User: How can a small helical binder grip a site where greasy side chains lie among acids and bases? The target is an anti-sigma factor from an Actinomycetes bacterium, possibly just one domain of it.

Target sequence: MSLAPLIELRVPVDPAAVAIVRTSVASLAARLDFTLDRLEDLRLATNEACALLLGLSNEPGPTLTAVVDSPIPGTLRVDLFRIGTSAALPDRDSFGWTVLHALVDSVAVADSDGEVHLVLTATSGMGHS

Starting binder: MTKKEAKEDFDENMDEWRERSLEYIFEDDGLSPEERRRMIKKVAKLTEFLEDGFEKKLEEMED

The predicted pose of the binder on its target:
Amino acid sequence: MSLAPLIELRVPVDPAAVAIVRTSVASLAARLDFTLDRLEDLRLATNEACALLLGLSNEPGPTLTAVVDSPIPGTLRVDLFRIGTSAALPDRDSFGWTVLHALVDSVAVADSDGEVHLVLTATSGMGHS
Amino acid sequence: MTKKEAKEDFDENMDEWRERSLEYIFEDDGLSPEERRRMIKKVAKLTEFLEDGFEKKLEEMED
Repeated sequence: MSLAPLIELRVPVDPAAVAIVRTSVASLAARLDFTLDRLEDLRLATNEACALLLGLSNEPGPTLTAVVDSPIPGTLRVDLFRIGTSAALPDRDSFGWTVLHALVDSVAVADSDGEVHLVLTATSGMGHS
Repeated sequence: MTKKEAKEDFDENMDEWRERSLEYIFEDDGLSPEERRRMIKKVAKLTEFLEDGFEKKLEEMED
């Protein structure tokens, strides 16, 4: 089991860079034998998670960071965060939050001084599509 | 219309799209949990498609 990240991306906060993040996550899912349906779920969830982070805080930092690892075989963990989002929490009644919970296996919010993290966990889809 | 104005207008429309979609999905009490999940996924997929299409169009505009 690897403790080192599979990929770490630090990108500017703009739509083209968000596309790079979600495409990279999808590519890793493909390499870990995710079914096409589960890969699509994770890609869409990553897109909405980025949108939630872009909508937080009144003084966000200029970058979005994605750290992706595989804590156990067949599982991807996507940790998304922005500097300057401390004490800002995603709206739990939002569409983005609803998408995360509908499409991935777990969603966690971690808040540390200066950063809010959205952590998504998805399995390779040994289940149904 | 400038790039900035186009982006602001699009962002407002996407905010409303997300809000209205959520209302539509959850006000229909005839949906099973699986049907609701499928609707949520379809809306998320359309949202991604619209955002990507707008970004491509925006890149074609002159400032």

Advisor: It has to cover the nonpolar surface while accommodating the charges beside it. Here two binder helices meet the target's L44, F95 and V99, near its basic R22 and R43 and its acidic E40, D41 and E48. Every structure, and every gain, loss or tie, is a computational estimate rather than a measurement.

User: What happens in the first round, with binder mutations K45L, D52G and E55D?

Advisor: Predicted affinity decreases. Leucine keeps position 45 against the target's E40 and L44 but cannot form the salt bridge to E40. G52 gives up a bridge to target R22, and D55 no longer reaches target P15. Any of these losses could contribute. The starting sequence remains the working design.

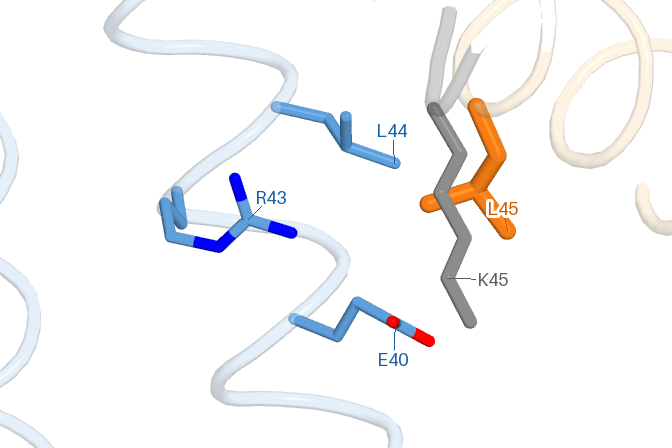
K45L near target E40, R43 and L44, with the old side chain gray, the new one orange and target residues blue. Throughout, dashed lines are the polar contacts of just the one model drawn; a bond that most other predictions lack is treated as absent in the text.

User: How about L22Y, E48D and D52E?

Advisor: This variant comes out far behind in the prediction, with no reliable placement on the target. Originally, binder L22 rests on target S94, F95 and T98, while binder E48 and D52 both pair with target R22. Both regions change at once, so the cause is unresolved.

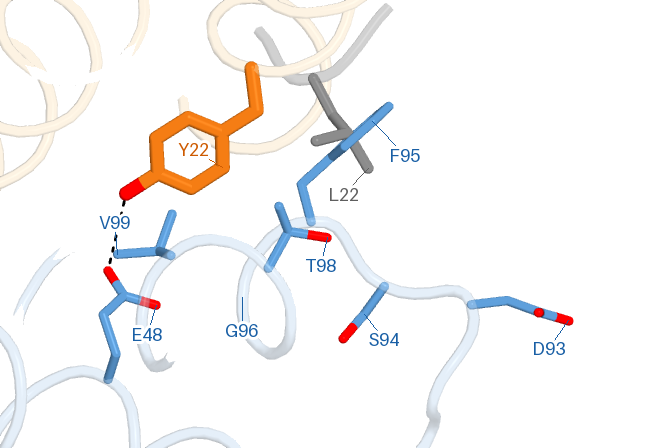
L22Y beside target S94, F95, T98 and V99.

User: And R18I, F26L and E48Q?

Advisor: They are predicted to weaken binding greatly, and the docking becomes uncertain. The binder loses the charges that paired its R18 with target E48 and its own E48 with target R22 and R43. It also loses the ring that lay on target T98.

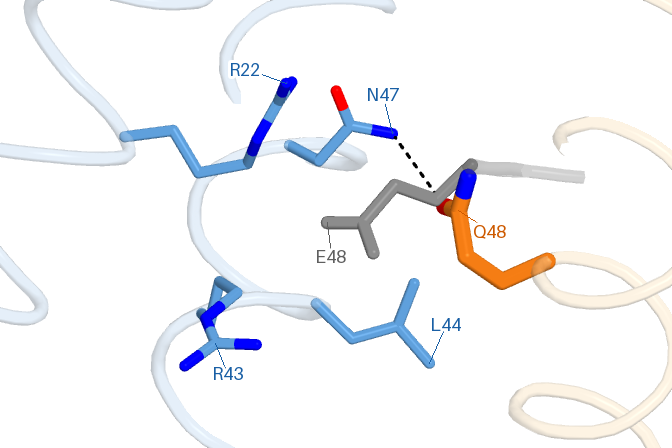
Binder E48Q with target R22, R43, L44 and N47.

User: What do L22Y, V43S and E51H do?

Advisor: Predicted affinity decreases sharply, again without a trustworthy complex. Binder L22 and V43 both touched target F95, and E51 hydrogen-bonded to target N47. A bulky tyrosine and a small polar serine may suit F95 poorly, though neither is isolated here.

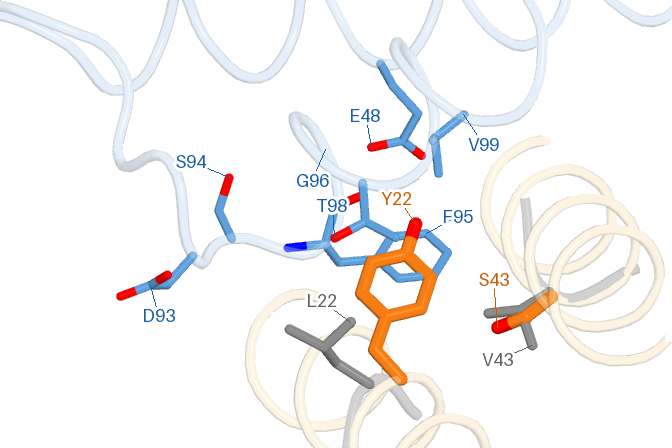
L22Y and V43S, overlaid on the earlier design's pose, near target F95, T98 and V99.

User: What about A44L alone?

Advisor: Expect a much weaker binder. The binder's alanine sits against target L44 and V99. Leucine keeps only the L44 contact, and the binder shifts, pulling its L22 and I40 off target T98. This spot probably has room for only a small side chain.

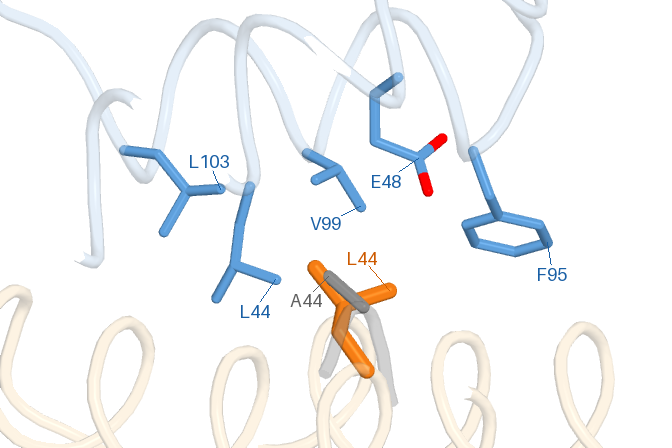
Binder A44L among target L44, F95, V99 and L103.

User: And E48D by itself?

Advisor: It comes out behind in the prediction. The binder's glutamate bridges target R22 and R43, whereas aspartate pairs only with R22, though it still touches target L44. Binder R18 and R37 lose salt bridges too. The charge is unchanged, so the shorter reach is the likely problem.

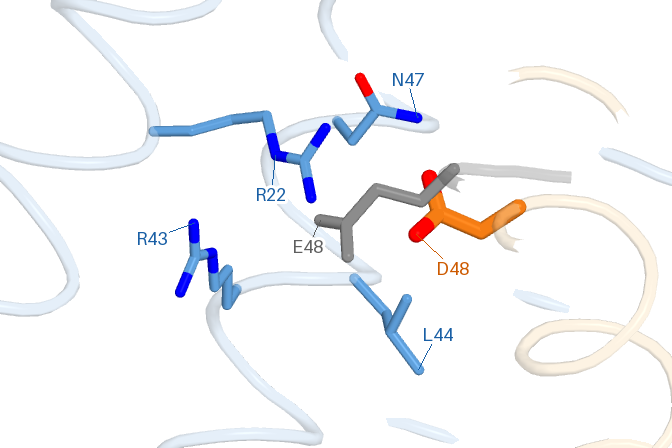
Binder E48D facing target R22, R43, L44 and N47.

User: What if R18E reverses a charge?

Advisor: Predicted affinity stays about level. The salt bridge to target E48 gives way to two neighboring acids, yet the new side chain still lies on target F95. That suggests the bridge adds little. The working design keeps R18.

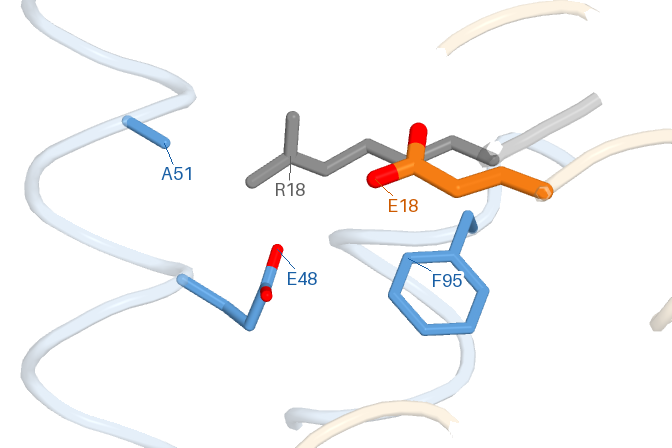
R18E near target E48, A51 and F95.

User: How do R18I, V43L and K45N fare?

Advisor: They come out far behind in the prediction. Binder I18 and L43 both still touch target F95, but the bridges from position 18 to target E48 and from position 45 to target E40 disappear. Binder L22 also leaves target T98, and E51 loses its hydrogen bond to target N47.

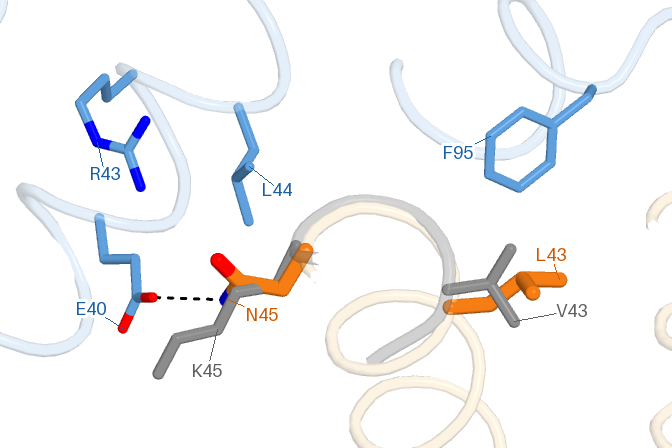
K45N and V43L with target E40, R43, L44 and F95.

User: And R18I on its own?

Advisor: It is predicted to weaken binding severely, leaving no dependable binding position. Losing arginine's bridge to target E48 is an unlikely explanation, since glutamate was tolerated. Isoleucine is nonpolar and branches near the backbone, which may fit badly beside target F95 and E48. It could also account for much of the decline in both combinations containing it.

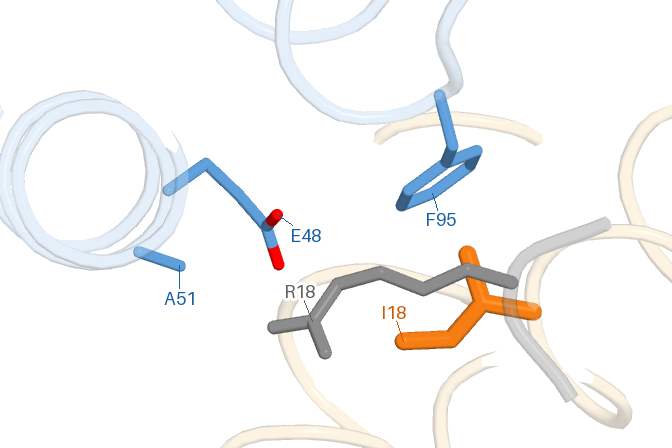
R18I, overlaid on the earlier design's pose, near target E48, A51 and F95.

User: What does L22M do?

Advisor: The prediction is essentially unchanged. Methionine loses leucine's contact with target S94 but still covers F95 and T98, so a flexible nonpolar chain of similar size seems sufficient. The working design keeps L22.

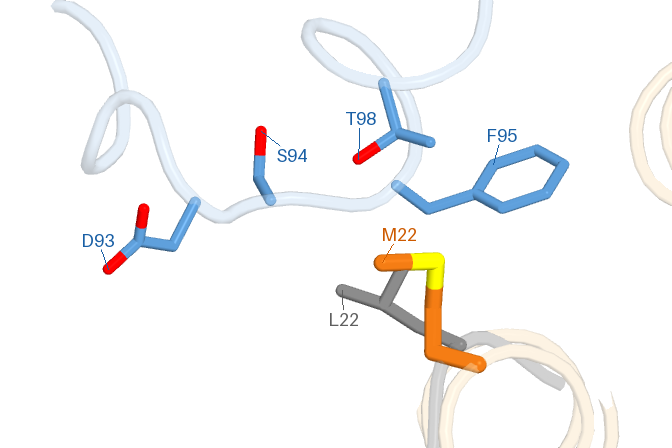
L22M beside target D93, S94, F95 and T98.

User: And R18Q?

Advisor: Predicted affinity increases. Glutamine gives up the bridge to target E48 but stays on F95, which binder T47 now touches as well. Binder E51 also ends up near target E48, an acid beside an acid. A neutral, polar chain without early branching may let both binder helices settle around F95. R18Q enters the working design.

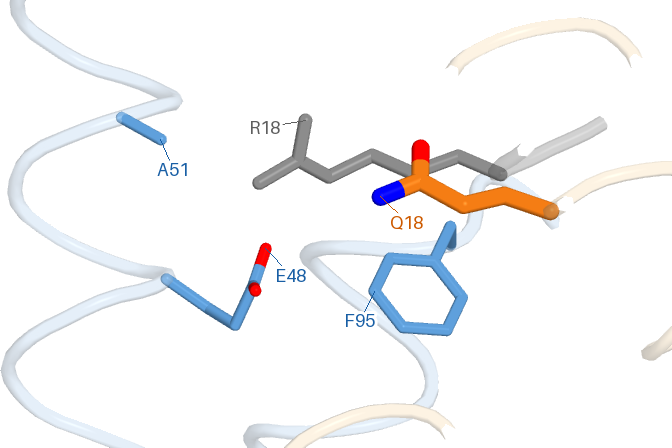
R18Q near target E48, A51 and F95.

User: From there, what about K7R, E48K and E51T?

Advisor: That variant is expected to be a far weaker binder. Binder K48 touches target L44 and N47 but puts a positive charge beside R22, replacing two salt bridges with likely repulsion. T51 loses the hydrogen bond to target N47, and R7 has no lasting contact where lysine grazed target P15. The charge reversal is a plausible cause, but it is not isolated.

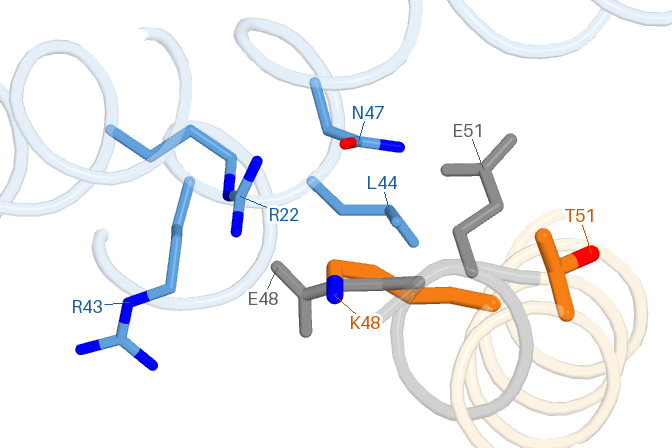
Binder E48K and E51T with target R22, R43, L44 and N47.

User: How about L22Q, E48T and E55V?

Advisor: These are predicted to weaken binding, despite new contacts. Binder Q22 hydrogen-bonds to target T98 and the D93 backbone, T48 hydrogen-bonds to target N47, and V55 touches target P15 and A16. However, positions 22 and 47 leave target F95, and the bridges from position 48 vanish, as do those from binder K41 and K45 to target E40. The gains apparently fail to cover the losses.

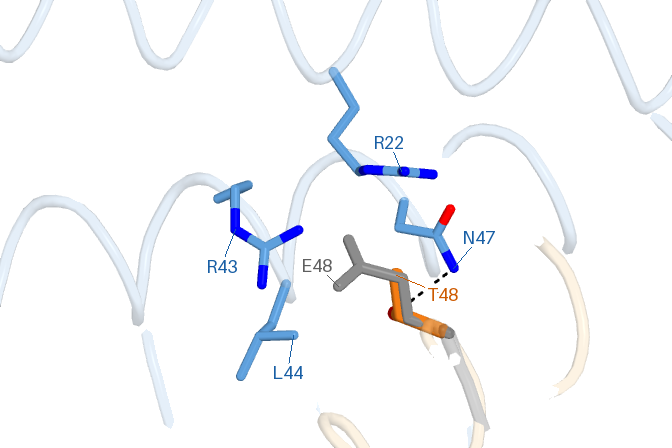
Binder E48T near target R22, R43, L44 and N47.

User: And K7R, M14L and F49Q?

Advisor: This set comes out ahead in the prediction, and all three join the working design. Binder R7 now rests on target P15, which lysine only brushed. Positions 14 and 49 make no consistent target contact before or after, so any effect from them is unexplained by the interface. No one mutation can take the credit.

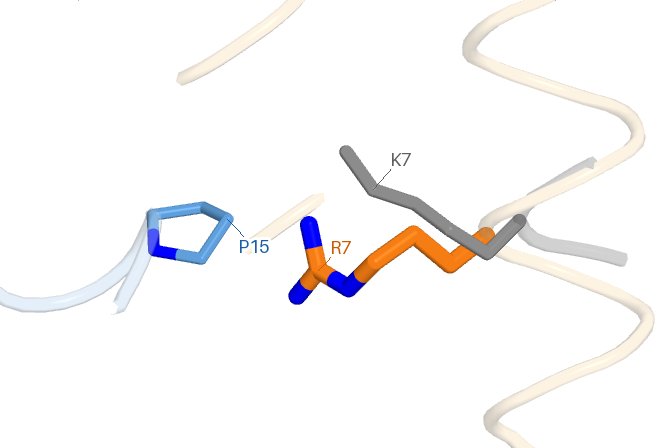
K7R beside target P15.

User: What happens with E48F?

Advisor: Predicted affinity decreases steeply. The ring touches target R22, L44 and N47, but both of the glutamate's salt bridges go, and binder D52 also loses its bridge to R22. A rigid, bulky group may disturb this polar patch.

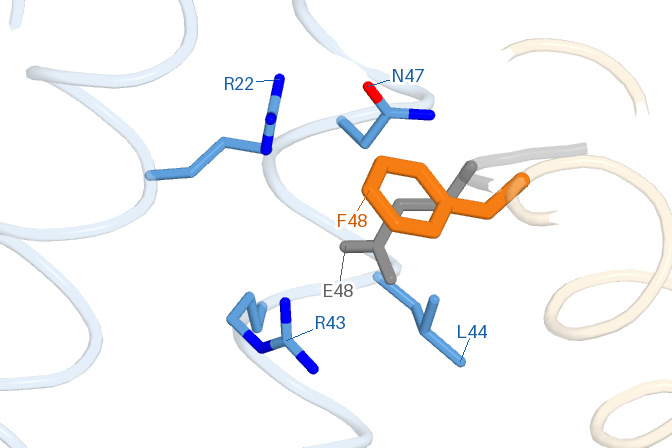
Binder E48F among target R22, R43, L44 and N47.

User: And R37K, K41Y and A44V?

Advisor: They come out far behind in the prediction, with no credible docked arrangement. Binder R37 had paired with target D41 and hydrogen-bonded to the A102 backbone, while K41 bridged target E40 and D41. Tyrosine removes a charge facing those acids, and valine adds bulk against target L44 and V99, where leucine fared poorly. Either could matter.

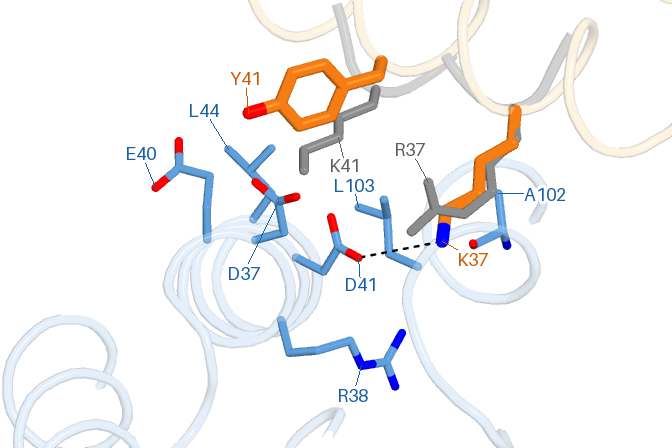
K41Y and R37K near target E40, D41, A102 and L103.

User: What of L22T, D52K and E55M?

Advisor: They are predicted to weaken binding greatly, and the binder sits in a different position. None of the new residues holds a stable target contact, whereas the old ones met target F95 and T98, R22, and P15, respectively. Threonine may be too short, and lysine may be repelled by target R22.

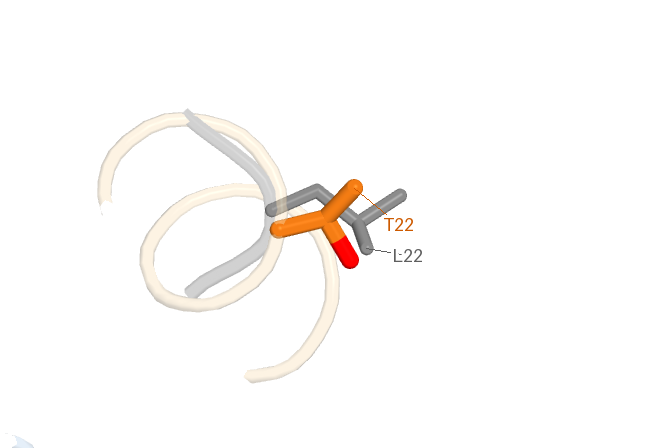
L22T, with the old binder overlaid on the new pose and no target residue near enough to draw.

User: How do Q18S, I40A and E48K fare?

Advisor: Expect a much weaker binder, whose placement cannot be trusted. Serine shortens the chain that lay on target F95, and alanine removes most of the group covering target T98, V99 and A102. Lysine again brings a positive charge to the position facing target R22 and R43. Their individual effects cannot be separated.

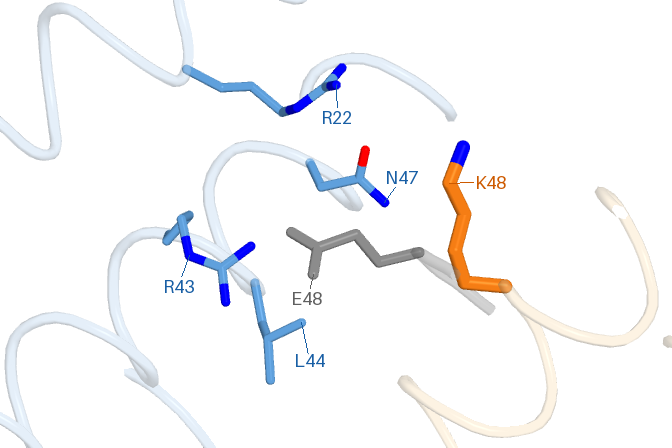
Binder E48K with target R22, R43, L44 and N47.

User: And E48M?

Advisor: Predicted affinity holds roughly steady, so the working design keeps glutamate. Methionine forms no salt bridges, yet it lies against target R22, R43, L44 and N47. Given the declines with aspartate and phenylalanine, a long, flexible shape appears to matter more here than negative charge.

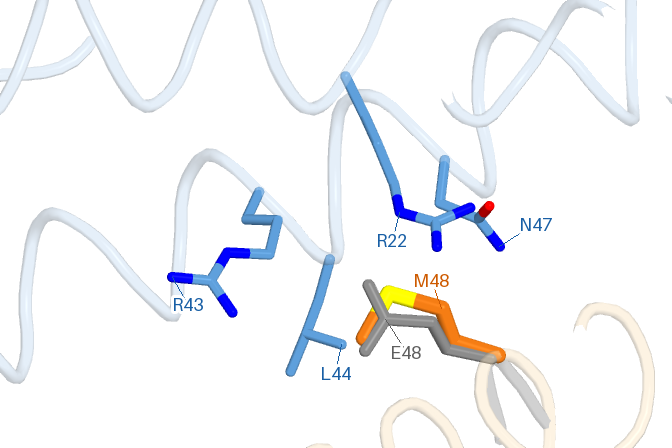
Binder E48M against target R22, R43, L44 and N47.

User: Which design is best overall, and what does this target want?

Advisor: The best carries K7R, M14L, R18Q and F49Q. It is expected to be a far stronger binder than the start, and its interface is modelled with confidence.

Final binder: MTKKEAREDFDENLDEWQERSLEYIFEDDGLSPEERRRMIKKVAKLTEQLEDGFEKKLEEMED

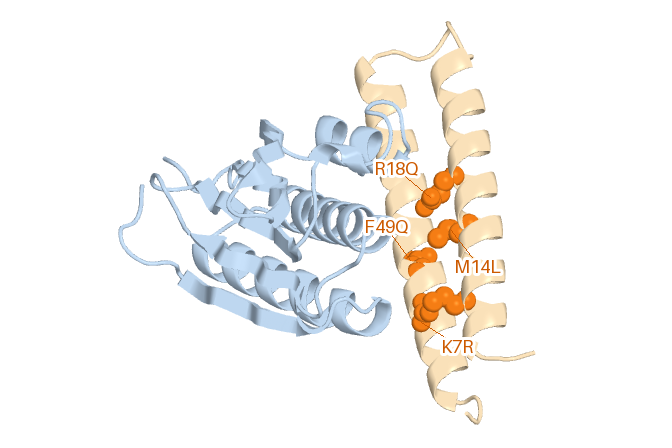
The final complex, with the target pale blue, the binder pale orange and side chains that differ from the start as orange spheres.

The predictions favor a close fit around target F95, T98, V99 and L44. On the binder, that means glutamine at 18, leucine or methionine at 22, and a small alanine at 44. Binder F26, I40, V43 and T47 complete the packing, although none was varied alone.

Around that core, the predictions favor a long, flexible glutamate or methionine at binder position 48. The best design also keeps R37, K41 and K45 facing target E40 and D41, D52 facing target R22, and R7 and E55 on target P15, though the evidence for these comes only from combined mutations.

The clearest things to avoid in the binder are isoleucine at 18, extra bulk at 44, and a short acid or aromatic ring at 48. Tyrosine at 22 and lysine at 48 are also suspect, since each appears only in combinations that fare badly in the predictions.